# Mutating a minibinder against thymidylate kinase

Target, thymidylate kinase: MILVVEGISASGKTTWCAKHGGQHVIPENGRFENEPDRIKDPVGAATFWAERNVDRWQAALTMEGISSWALCDSDPLKLHYIWSLWQIGEASEHDWRIELDATRETIAQERIGFADCYIVGRIDPLLARERAKADTTRRRSKFELHVRLQQALLTWYSAMDEVLPGRVRFGFPSEMPTLKSLDGRYAVAAFDRMIASLPQPTHSSQRDGSYITVGSGSM

Starting binder: MLTEEELVEKYKAFAEEFRAQGHPNETIYNAFKILLPVLANGDYETKEYYRKIAEKQYEKEQQ

Folding the sequences together gives this model.
Amino acid sequence: MILVVEGISASGKTTWCAKHGGQHVIPENGRFENEPDRIKDPVGAATFWAERNVDRWQAALTMEGISSWALCDSDPLKLHYIWSLWQIGEASEHDWRIELDATRETIAQERIGFADCYIVGRIDPLLARERAKADTTRRRSKFELHVRLQQALLTWYSAMDEVLPGRVRFGFPSEMPTLKSLDGRYAVAAFDRMIASLPQPTHSSQRDGSYITVGSGSM
Amino acid sequence: MLTEEELVEKYKAFAEEFRAQGHPNETIYNAFKILLPVLANGDYETKEYYRKIAEKQYEKEQQ
């Protein structure tokens, strides 16, 4: 069984993983000093990040093989982050499409797959801001951005649960859930259906005049 | 980056957990090596530094 834990940086994701996962934890990717320049080589950067998460998925499979379960601190299918940035206007649709294509290829090649369970942390935005005020480190300089990303993160995993029912749990439970390994780990068709079901950003979905012409009687 | 002492402590904790589950030392060591690219954040030189430390600790624990 492979589990994933997700949440914004203030949610306590890493602390929860350390408490409940012990030596079964596959840690989140850290800072990469040798990463490609995203402005000059966006395809190379997307490929680089995809390969780092291939390493994490391989580590999760190995852990599952020796101990029956692994816990990923952050989803190896880390596509939700760039999608969330696009939703709030902090990334372009072009940036999204590049990372989408790179990630889809990893699933098609069975190099990264869907987890059996997703534990998606949720934090009150007011509490997250209070935690950010108490933290004087520069690593928290983007905290307001991360609070804005939470709704997009929740939308992403809601869409996943519709296509792969029963995999997603919202909130950090007090104890590790007891679950069974599921089929469809590399289901590219489920991935494509999930992506097709996601909402568009307000500015990319905005159609001058078309909103007025939408055929809903409530308009 | 982990210090040598931090990596040795991580290896020992890992090995203690899976040895208690009945895994042989070689299986544990090979599994730990698959984790090293993740611990090194994909940096080859850091990964090789960690691998040498882990190998030294594995050999020490063989006898």
């Amino acid at each position: 069984m492979i589990l994933v834990v997700e949440g914004i940086s203030a949610s306590g994701k890493t602390t929860w993983c350390a408490k409940h996962g012990g030596q079964h934890v596959i840690p989140e990717n850290g800072r990469f000093e040798n990463e490609p320049d995203r402005i000059k080589d966006p395809v190379g950067a997307a490929t680089f990040w995809a390969e780092r998460n291939v390493d994490r998925w391989q580590a999760a499979l190995t852990m599952e093989g020796i101990s029956s379960w692994a816990l990923c601190d952050s989803d190896p299918l880390k596509l939700h982050y760039i999608w969330s940035l696009w939703q709030i206007g902090e990334a372009s649709e072009h940036d999204w499409r590049i990372e989408l294509d790179a990630t889809r290829e990893t699933i098609a090649q069975e190099r990264i797959g869907f987890a059996d369970c997703y534990i998606v942390g949720r934090i009150d935005p007011l509490l997250a801001r209070e935690r950010a005020k108490a933290d004087t480190t520069r690593r928290r300089s983007k905290f307001e951005l991360h609070v804005r990303l939470q709704q997009a993160l929740l939308t992403w995993y809601s869409a996943m649960d519709e296509v792969l029912p029963g995999r997603v749990r919202f909130g950090f439970p007090s104890e590790m859930p007891t679950l069974k390994s599921l089929d469809g780990r590399y289901a590219v068709a489920a991935f494509d259906r999930m992506i097709a079901s996601l909402p568009q950003p307000t500015h990319s979905s905005q159609r001058d005049g078309s909103y007025i012409t939408v055929g809903s009687g409530s308009m | 980056m982990l210090t040598e002492e931090e990596l040795v402590e991580k290896y020992k904790a890992f090995a203690e957990e899976f040895r208690a589950q009945g895994h042989p030392n070689e299986t544990i060591y090979n599994a730990f090596k698959i984790l090293l690219p993740v611990l090194a954040n994909g940096d080859y030189e850091t990964k090789e530094y960690y691998r040498k430390i882990a190998e030294k600790q594995y050999e020490k624990e063989q006898q």

Every structure and binding outcome here was computed, and none was measured.

## Round 1: Phe14Leu + Leu35Lys

When Phe14Leu + Leu35Lys was introduced into the starting binder, the first baseline, predicted binding weakened. Phe14, in the binder's first helix, had rested on target Met63, whereas leucine met target Gln23. Leu35, in the second helix, had grazed target Ile26 and Ala59, whereas lysine hydrogen-bonded to the backbone of target Gln23 and Val25.

The binder shifted, and its Phe18 and His23 both lost target Ile66. The new hydrogen bonds apparently did not make up for the disturbed packing, and the pair was discarded.

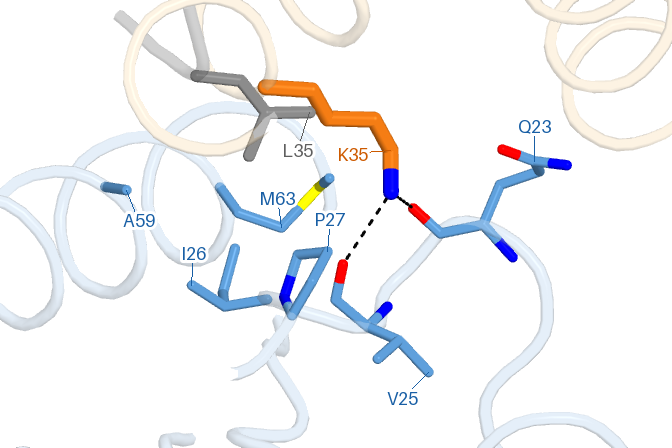
Leu35Lys near target Gln23, Val25, Ile26 and Ala59, with the old side chain gray, the new one orange and target residues blue. Here and below, any dashes link polar atoms that lie close in one sampled model; the text goes by what most predictions agree on, which may be fewer bonds.

## Round 2: Glu17Tyr + Phe18Tyr + Ala31Gln

Swapping in Glu17Tyr + Phe18Tyr + Ala31Gln gave a much weaker predicted binder, which could not be placed reliably on the target. In the baseline, binder Glu17 lay against target Gln23, and Phe18 spanned target Gln23, His24, Met63, Ile66 and Ser67. Ala31, in the second helix, also touched target Ile66. All three replacements were larger, so crowding was plausible, but their effects could not be separated.

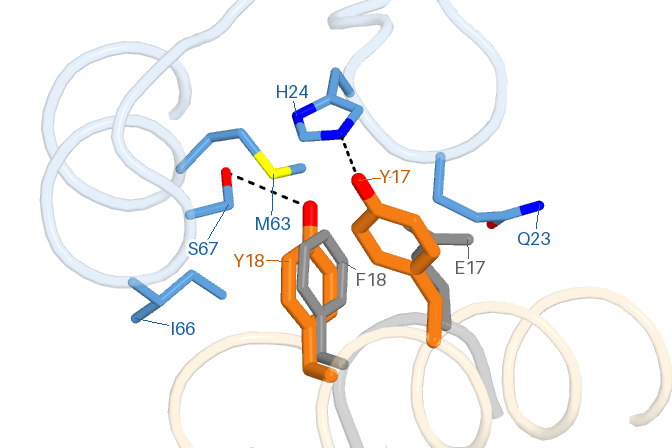
Phe18Tyr and Glu17Tyr with target Gln23, His24, Met63, Ile66 and Ser67.

## Round 3: Phe14Val

The calculation for Phe14Val gave weaker binding than the baseline. No dependable pose emerged, but this lone mutation showed that the position mattered. Valine is hydrophobic yet short, and probably could not replace the ring's contact with target Met63 or its support of the binder's own fold.

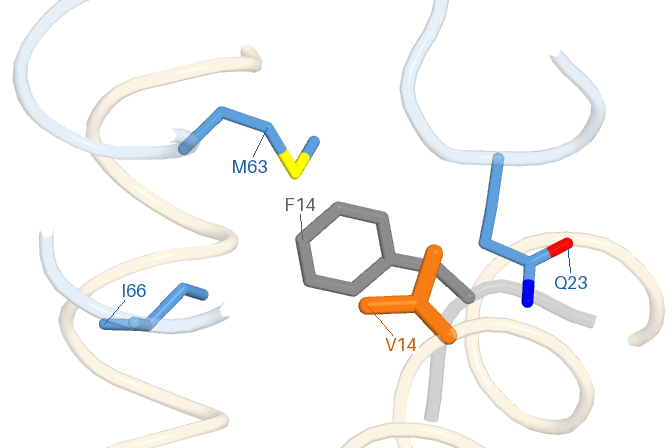
Phe14Val with target Gln23, Met63 and Ile66.

## Round 4: Phe14Tyr + Glu17Leu + Phe18Gln

Prediction placed Phe14Tyr + Glu17Leu + Phe18Gln below the baseline. The binding geometry was again uncertain. Both binder phenylalanines had touched target Met63, and both became more polar, while the glutamate beside target Gln23 became nonpolar. Polar groups may have suited the methionine poorly, though no single mutation could be blamed.

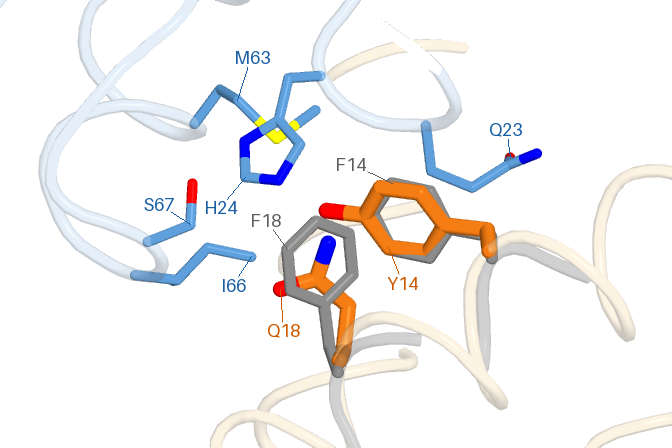
Phe18Gln and Phe14Tyr, laid onto the earlier design's pose, with target Gln23, His24, Met63, Ile66 and Ser67.

## Round 5: Ile34Gln

Versus the baseline, Ile34Gln was predicted to bind far better. In the binder's second helix, isoleucine had lain across target Gln58, Ala59 and Thr62, while glutamine settled against just Thr62. Elsewhere, binder Thr27 gained contact with target Ile66, and binder Asn41 lost its hydrogen bond to the backbone of target Arg31.

The contacts alone did not explain so large a gain. A flexible, polar side chain may have suited this partly polar surface better than a branched hydrocarbon. This design became the baseline.

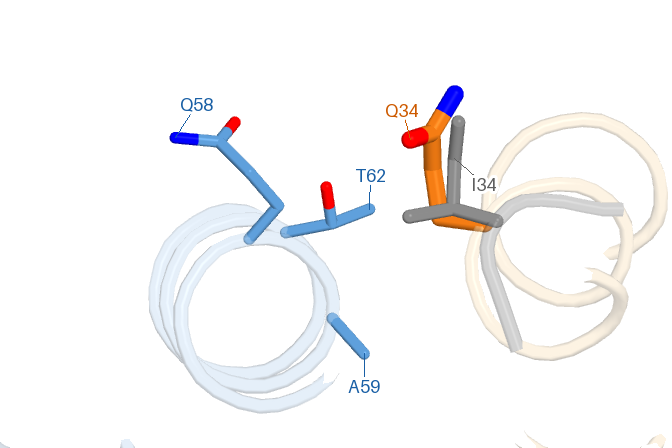
Ile34Gln with target Gln58, Ala59 and Thr62.

## Round 6: Gln21Lys + Thr27Gly

With Gln21Lys + Thr27Gly introduced, modelled binding weakened. Lysine, in the binder's first helix, preserved the hydrogen bond that glutamine had made to target His24. Glycine, in the second helix, only brushed target Ile66, where threonine had packed. That lost contact may have mattered in this setting, but neither mutation was tested alone. The baseline stood.

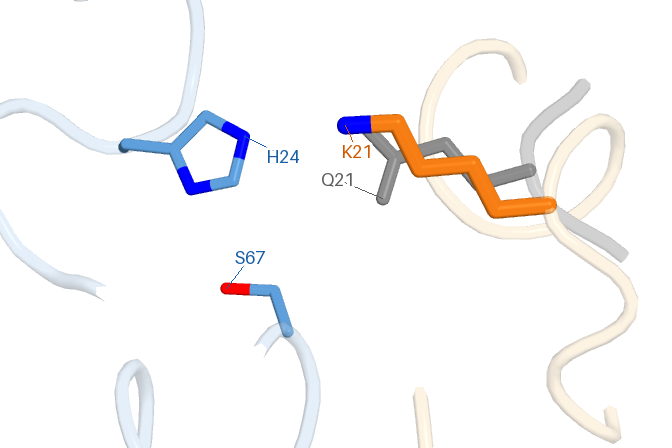
Gln21Lys with target His24 and Ser67.

## Round 7: Gln21Lys + His23Val

Swapping in Gln21Lys + His23Val produced a stronger predicted binder. Lys21 again held target His24. In the binder's loop, His23 had both touched target Ile66 and hydrogen-bonded to its backbone, and valine retained only the nonpolar contact. Binder Asn41 also recovered its bond to the backbone of target Arg31.

The histidine's hydrogen bond was thus dispensable, perhaps because valine is a good hydrophobic match for isoleucine. The credit belonged to the pair, and both entered the baseline.

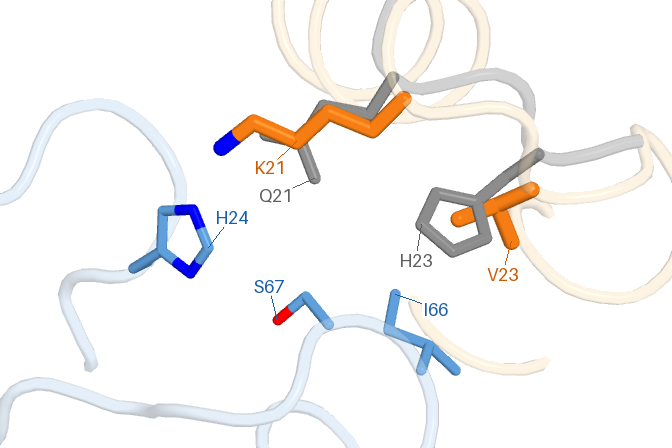
His23Val and Gln21Lys with target His24, Ile66 and Ser67.

## Round 8: Thr27Gly + Asn41Leu + Lys52Glu

Computed binding for Thr27Gly + Asn41Leu + Lys52Glu was about the same as the baseline's. Binder Asn41, in a loop, had hydrogen-bonded to the backbone of target Gly30 and Arg31. Leucine gave up those bonds and lay against target Asn29, Gly30 and Phe32.

Gly27 again loosened the contact with target Ile66, while binder Glu17 gained a hydrogen bond to the backbone of target Gln23. Position 52, in the binder's third helix, had no lasting target contact with either residue. Gains and losses may have cancelled, and the set was not kept.

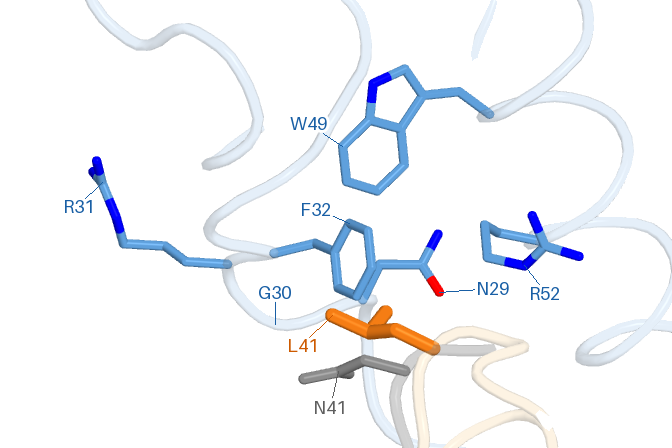
Asn41Leu with target Asn29, Gly30, Arg31 and Phe32.

## Round 9: Thr27Gly + Asn41Leu + Tyr44Glu

Prediction ranked Thr27Gly + Asn41Leu + Tyr44Glu above the baseline. The interface changed as in round 8: binder Leu41 covered the target loop at Phe32, Gly27 skimmed target Ile66, and Glu17 bonded to the backbone of target Gln23.

The two variants differed only at third-helix positions 44 and 52, neither of which steadily touched the target, so contacts did not explain their different outcomes. An effect on the binder's fold or charge distribution was possible. All three mutations were carried forward.

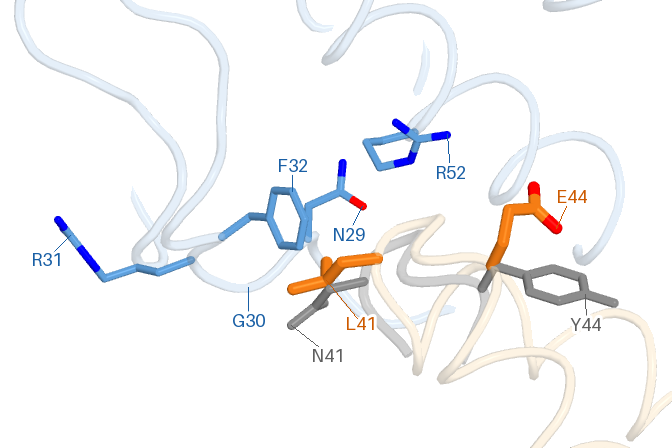
Asn41Leu and Tyr44Glu with target Asn29, Gly30, Arg31, Phe32 and Arg52.

## Round 10: Gln34Glu

Versus the baseline, Gln34Glu was expected to bind about equally well. Binder Gln34 by now touched target Ala59 as well as Thr62, and glutamate did likewise. Together with round 5, this suggested that a flexible, polar side chain mattered more here than its charge. Glutamine stayed.

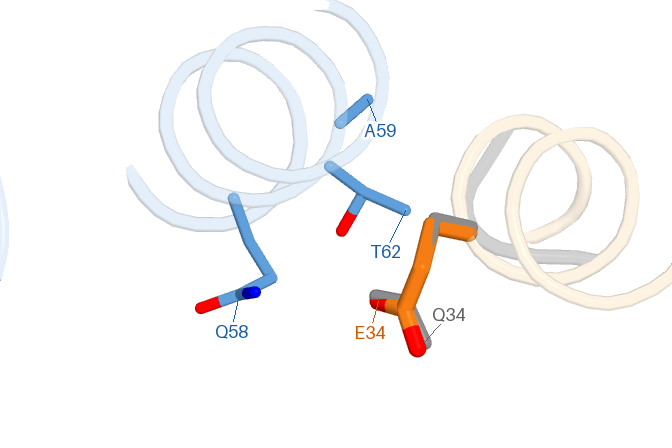
Gln34Glu with target Gln58, Ala59 and Thr62.

## Round 11: Leu35Ser

Once Leu35Ser was introduced, predicted binding weakened. Binder Leu35 had lightly touched target Ile26, Pro27 and Ala59, and serine reached only Ala59. Even glancing nonpolar contacts may have helped, or leucine may have steadied the second helix. Either reading also fitted the decline with lysine here in round 1. Leucine was retained.

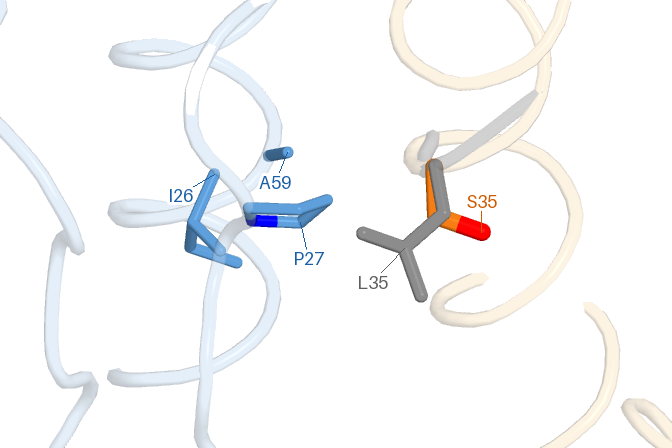
Leu35Ser with target Ile26, Pro27 and Ala59.

## Round 12: Asn30Gln + Ala31His + Asp43Met

Swapping in Asn30Gln + Ala31His + Asp43Met left a far weaker predicted binder. Binder Ala31 had touched only target Ile66, whereas histidine also met Thr62 and Met63 and hydrogen-bonded to the latter's backbone. Met43, in a binder loop, pressed on target Phe32, which aspartate had only grazed. Gln30 lost asparagine's faint contact with target Thr62.

Despite the added contacts, binder Phe18 lost target Ile66. The bulky histidine may have crowded it out, although that mutation was not isolated. The baseline was unchanged.

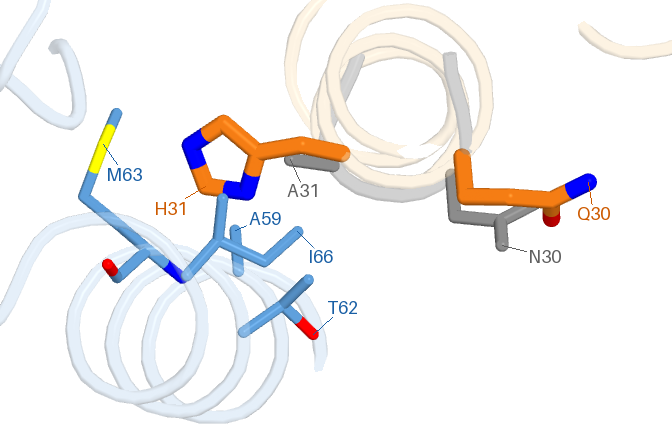
Ala31His and Asn30Gln with target Ala59, Thr62, Met63 and Ile66.

## Round 13: Ala13Val + Glu17Asp

The calculation for Ala13Val + Glu17Asp gave essentially unaltered binding. Both sat in the binder's first helix beside target Gln23. Valine touched it as lightly as alanine had, and the shorter aspartate stayed against it but lost glutamate's bond to its backbone. That bond seemed to be inessential. Neither mutation was adopted.

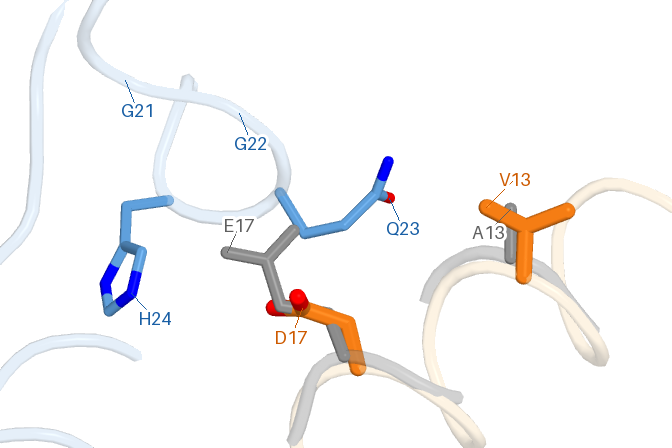
Glu17Asp and Ala13Val with target Gly22, Gln23 and His24.

## Round 14: Phe18Leu + Ala31Lys + Leu41Ala

Prediction put Phe18Leu + Ala31Lys + Leu41Ala far below the baseline. No trustworthy pose was found. The mutations removed the binder's ring from the target's Met63 and Ile66 patch, replaced the alanine beside Ile66 with a long charged chain, and shortened the side chain facing target Phe32. Any could have contributed, though, as in rounds 2 and 12, a large drop accompanied enlargement of binder position 31.

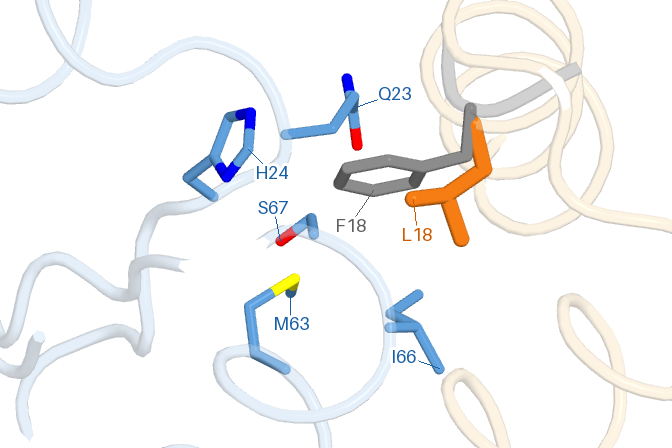
Phe18Leu, laid onto the earlier design's pose, with target Gln23, His24, Met63, Ile66 and Ser67.

## Round 15: Phe18Leu + Leu41Trp

Versus the baseline, Phe18Leu + Leu41Trp was modelled to bind worse. Binder Leu18 kept target Met63 but lost the ring's contacts with Gln23, His24, Ile66 and Ser67. Binder Trp41 stayed on target Gly30 and Phe32, exchanging Asn29 for Arg31. The reduced coverage at position 18 was the likelier cause, but tryptophan could not be cleared. The pair was dropped.

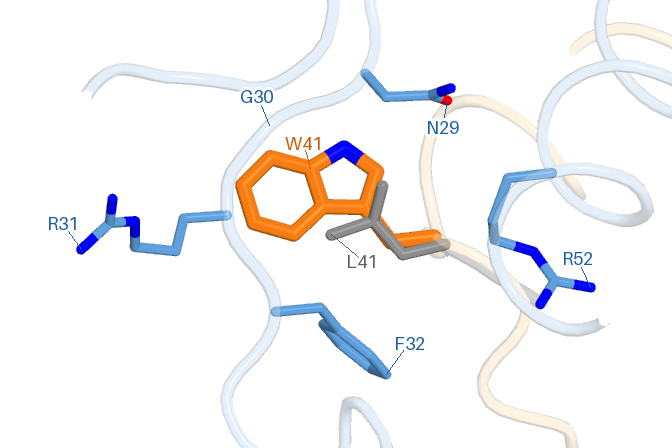
Leu41Trp with target Asn29, Gly30, Arg31 and Phe32.

## The resulting design

The best design came from round 9 and carried Gln21Lys + His23Val + Thr27Gly + Ile34Gln + Asn41Leu + Tyr44Glu. It was predicted to bind far better than the starting binder, with a confidently modelled interface.

Final binder: MLTEEELVEKYKAFAEEFRAKGVPNEGIYNAFKQLLPVLALGDEETKEYYRKIAEKQYEKEQQ

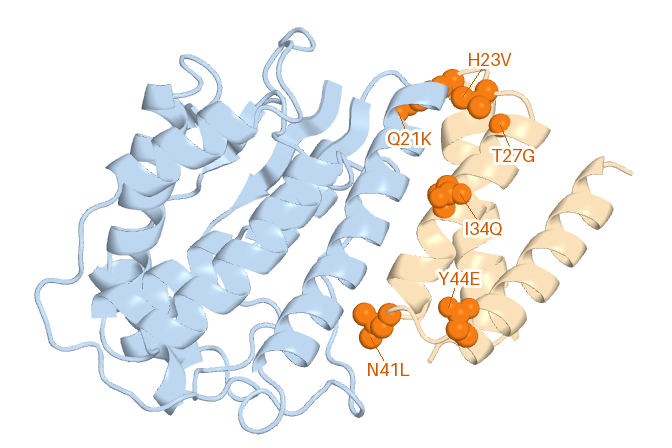
The final complex, with the target pale blue, the binder pale orange and side chains that differ from the start as orange spheres.

## What this target wants from a binder

The predictions favored hydrophobic cover for target Met63 and Ile66: phenylalanine at binder positions 14 and 18, a small alanine at 31, and valine at 23, accepted together with Lys21, which hydrogen-bonded to target His24. Beside target Ala59 and Thr62, they favored glutamine or glutamate at binder position 34, with leucine next door at 35. These two positions and position 14 had the firmest evidence, from single mutations.

Binder Leu41 suited the target loop at Phe32, though it improved predicted binding only in combination with Gly27 and Glu44. Binder Pro37 on target Asp55, and Val38 on target Pro27, Asp55 and Arg56, persisted into the final design but were never varied.

The predictions disfavored replacing either phenylalanine, enlarging position 31 or making position 35 polar. They also warned against chasing extra hydrogen bonds at the expense of existing packing, especially that of binder Phe18 against target Ile66.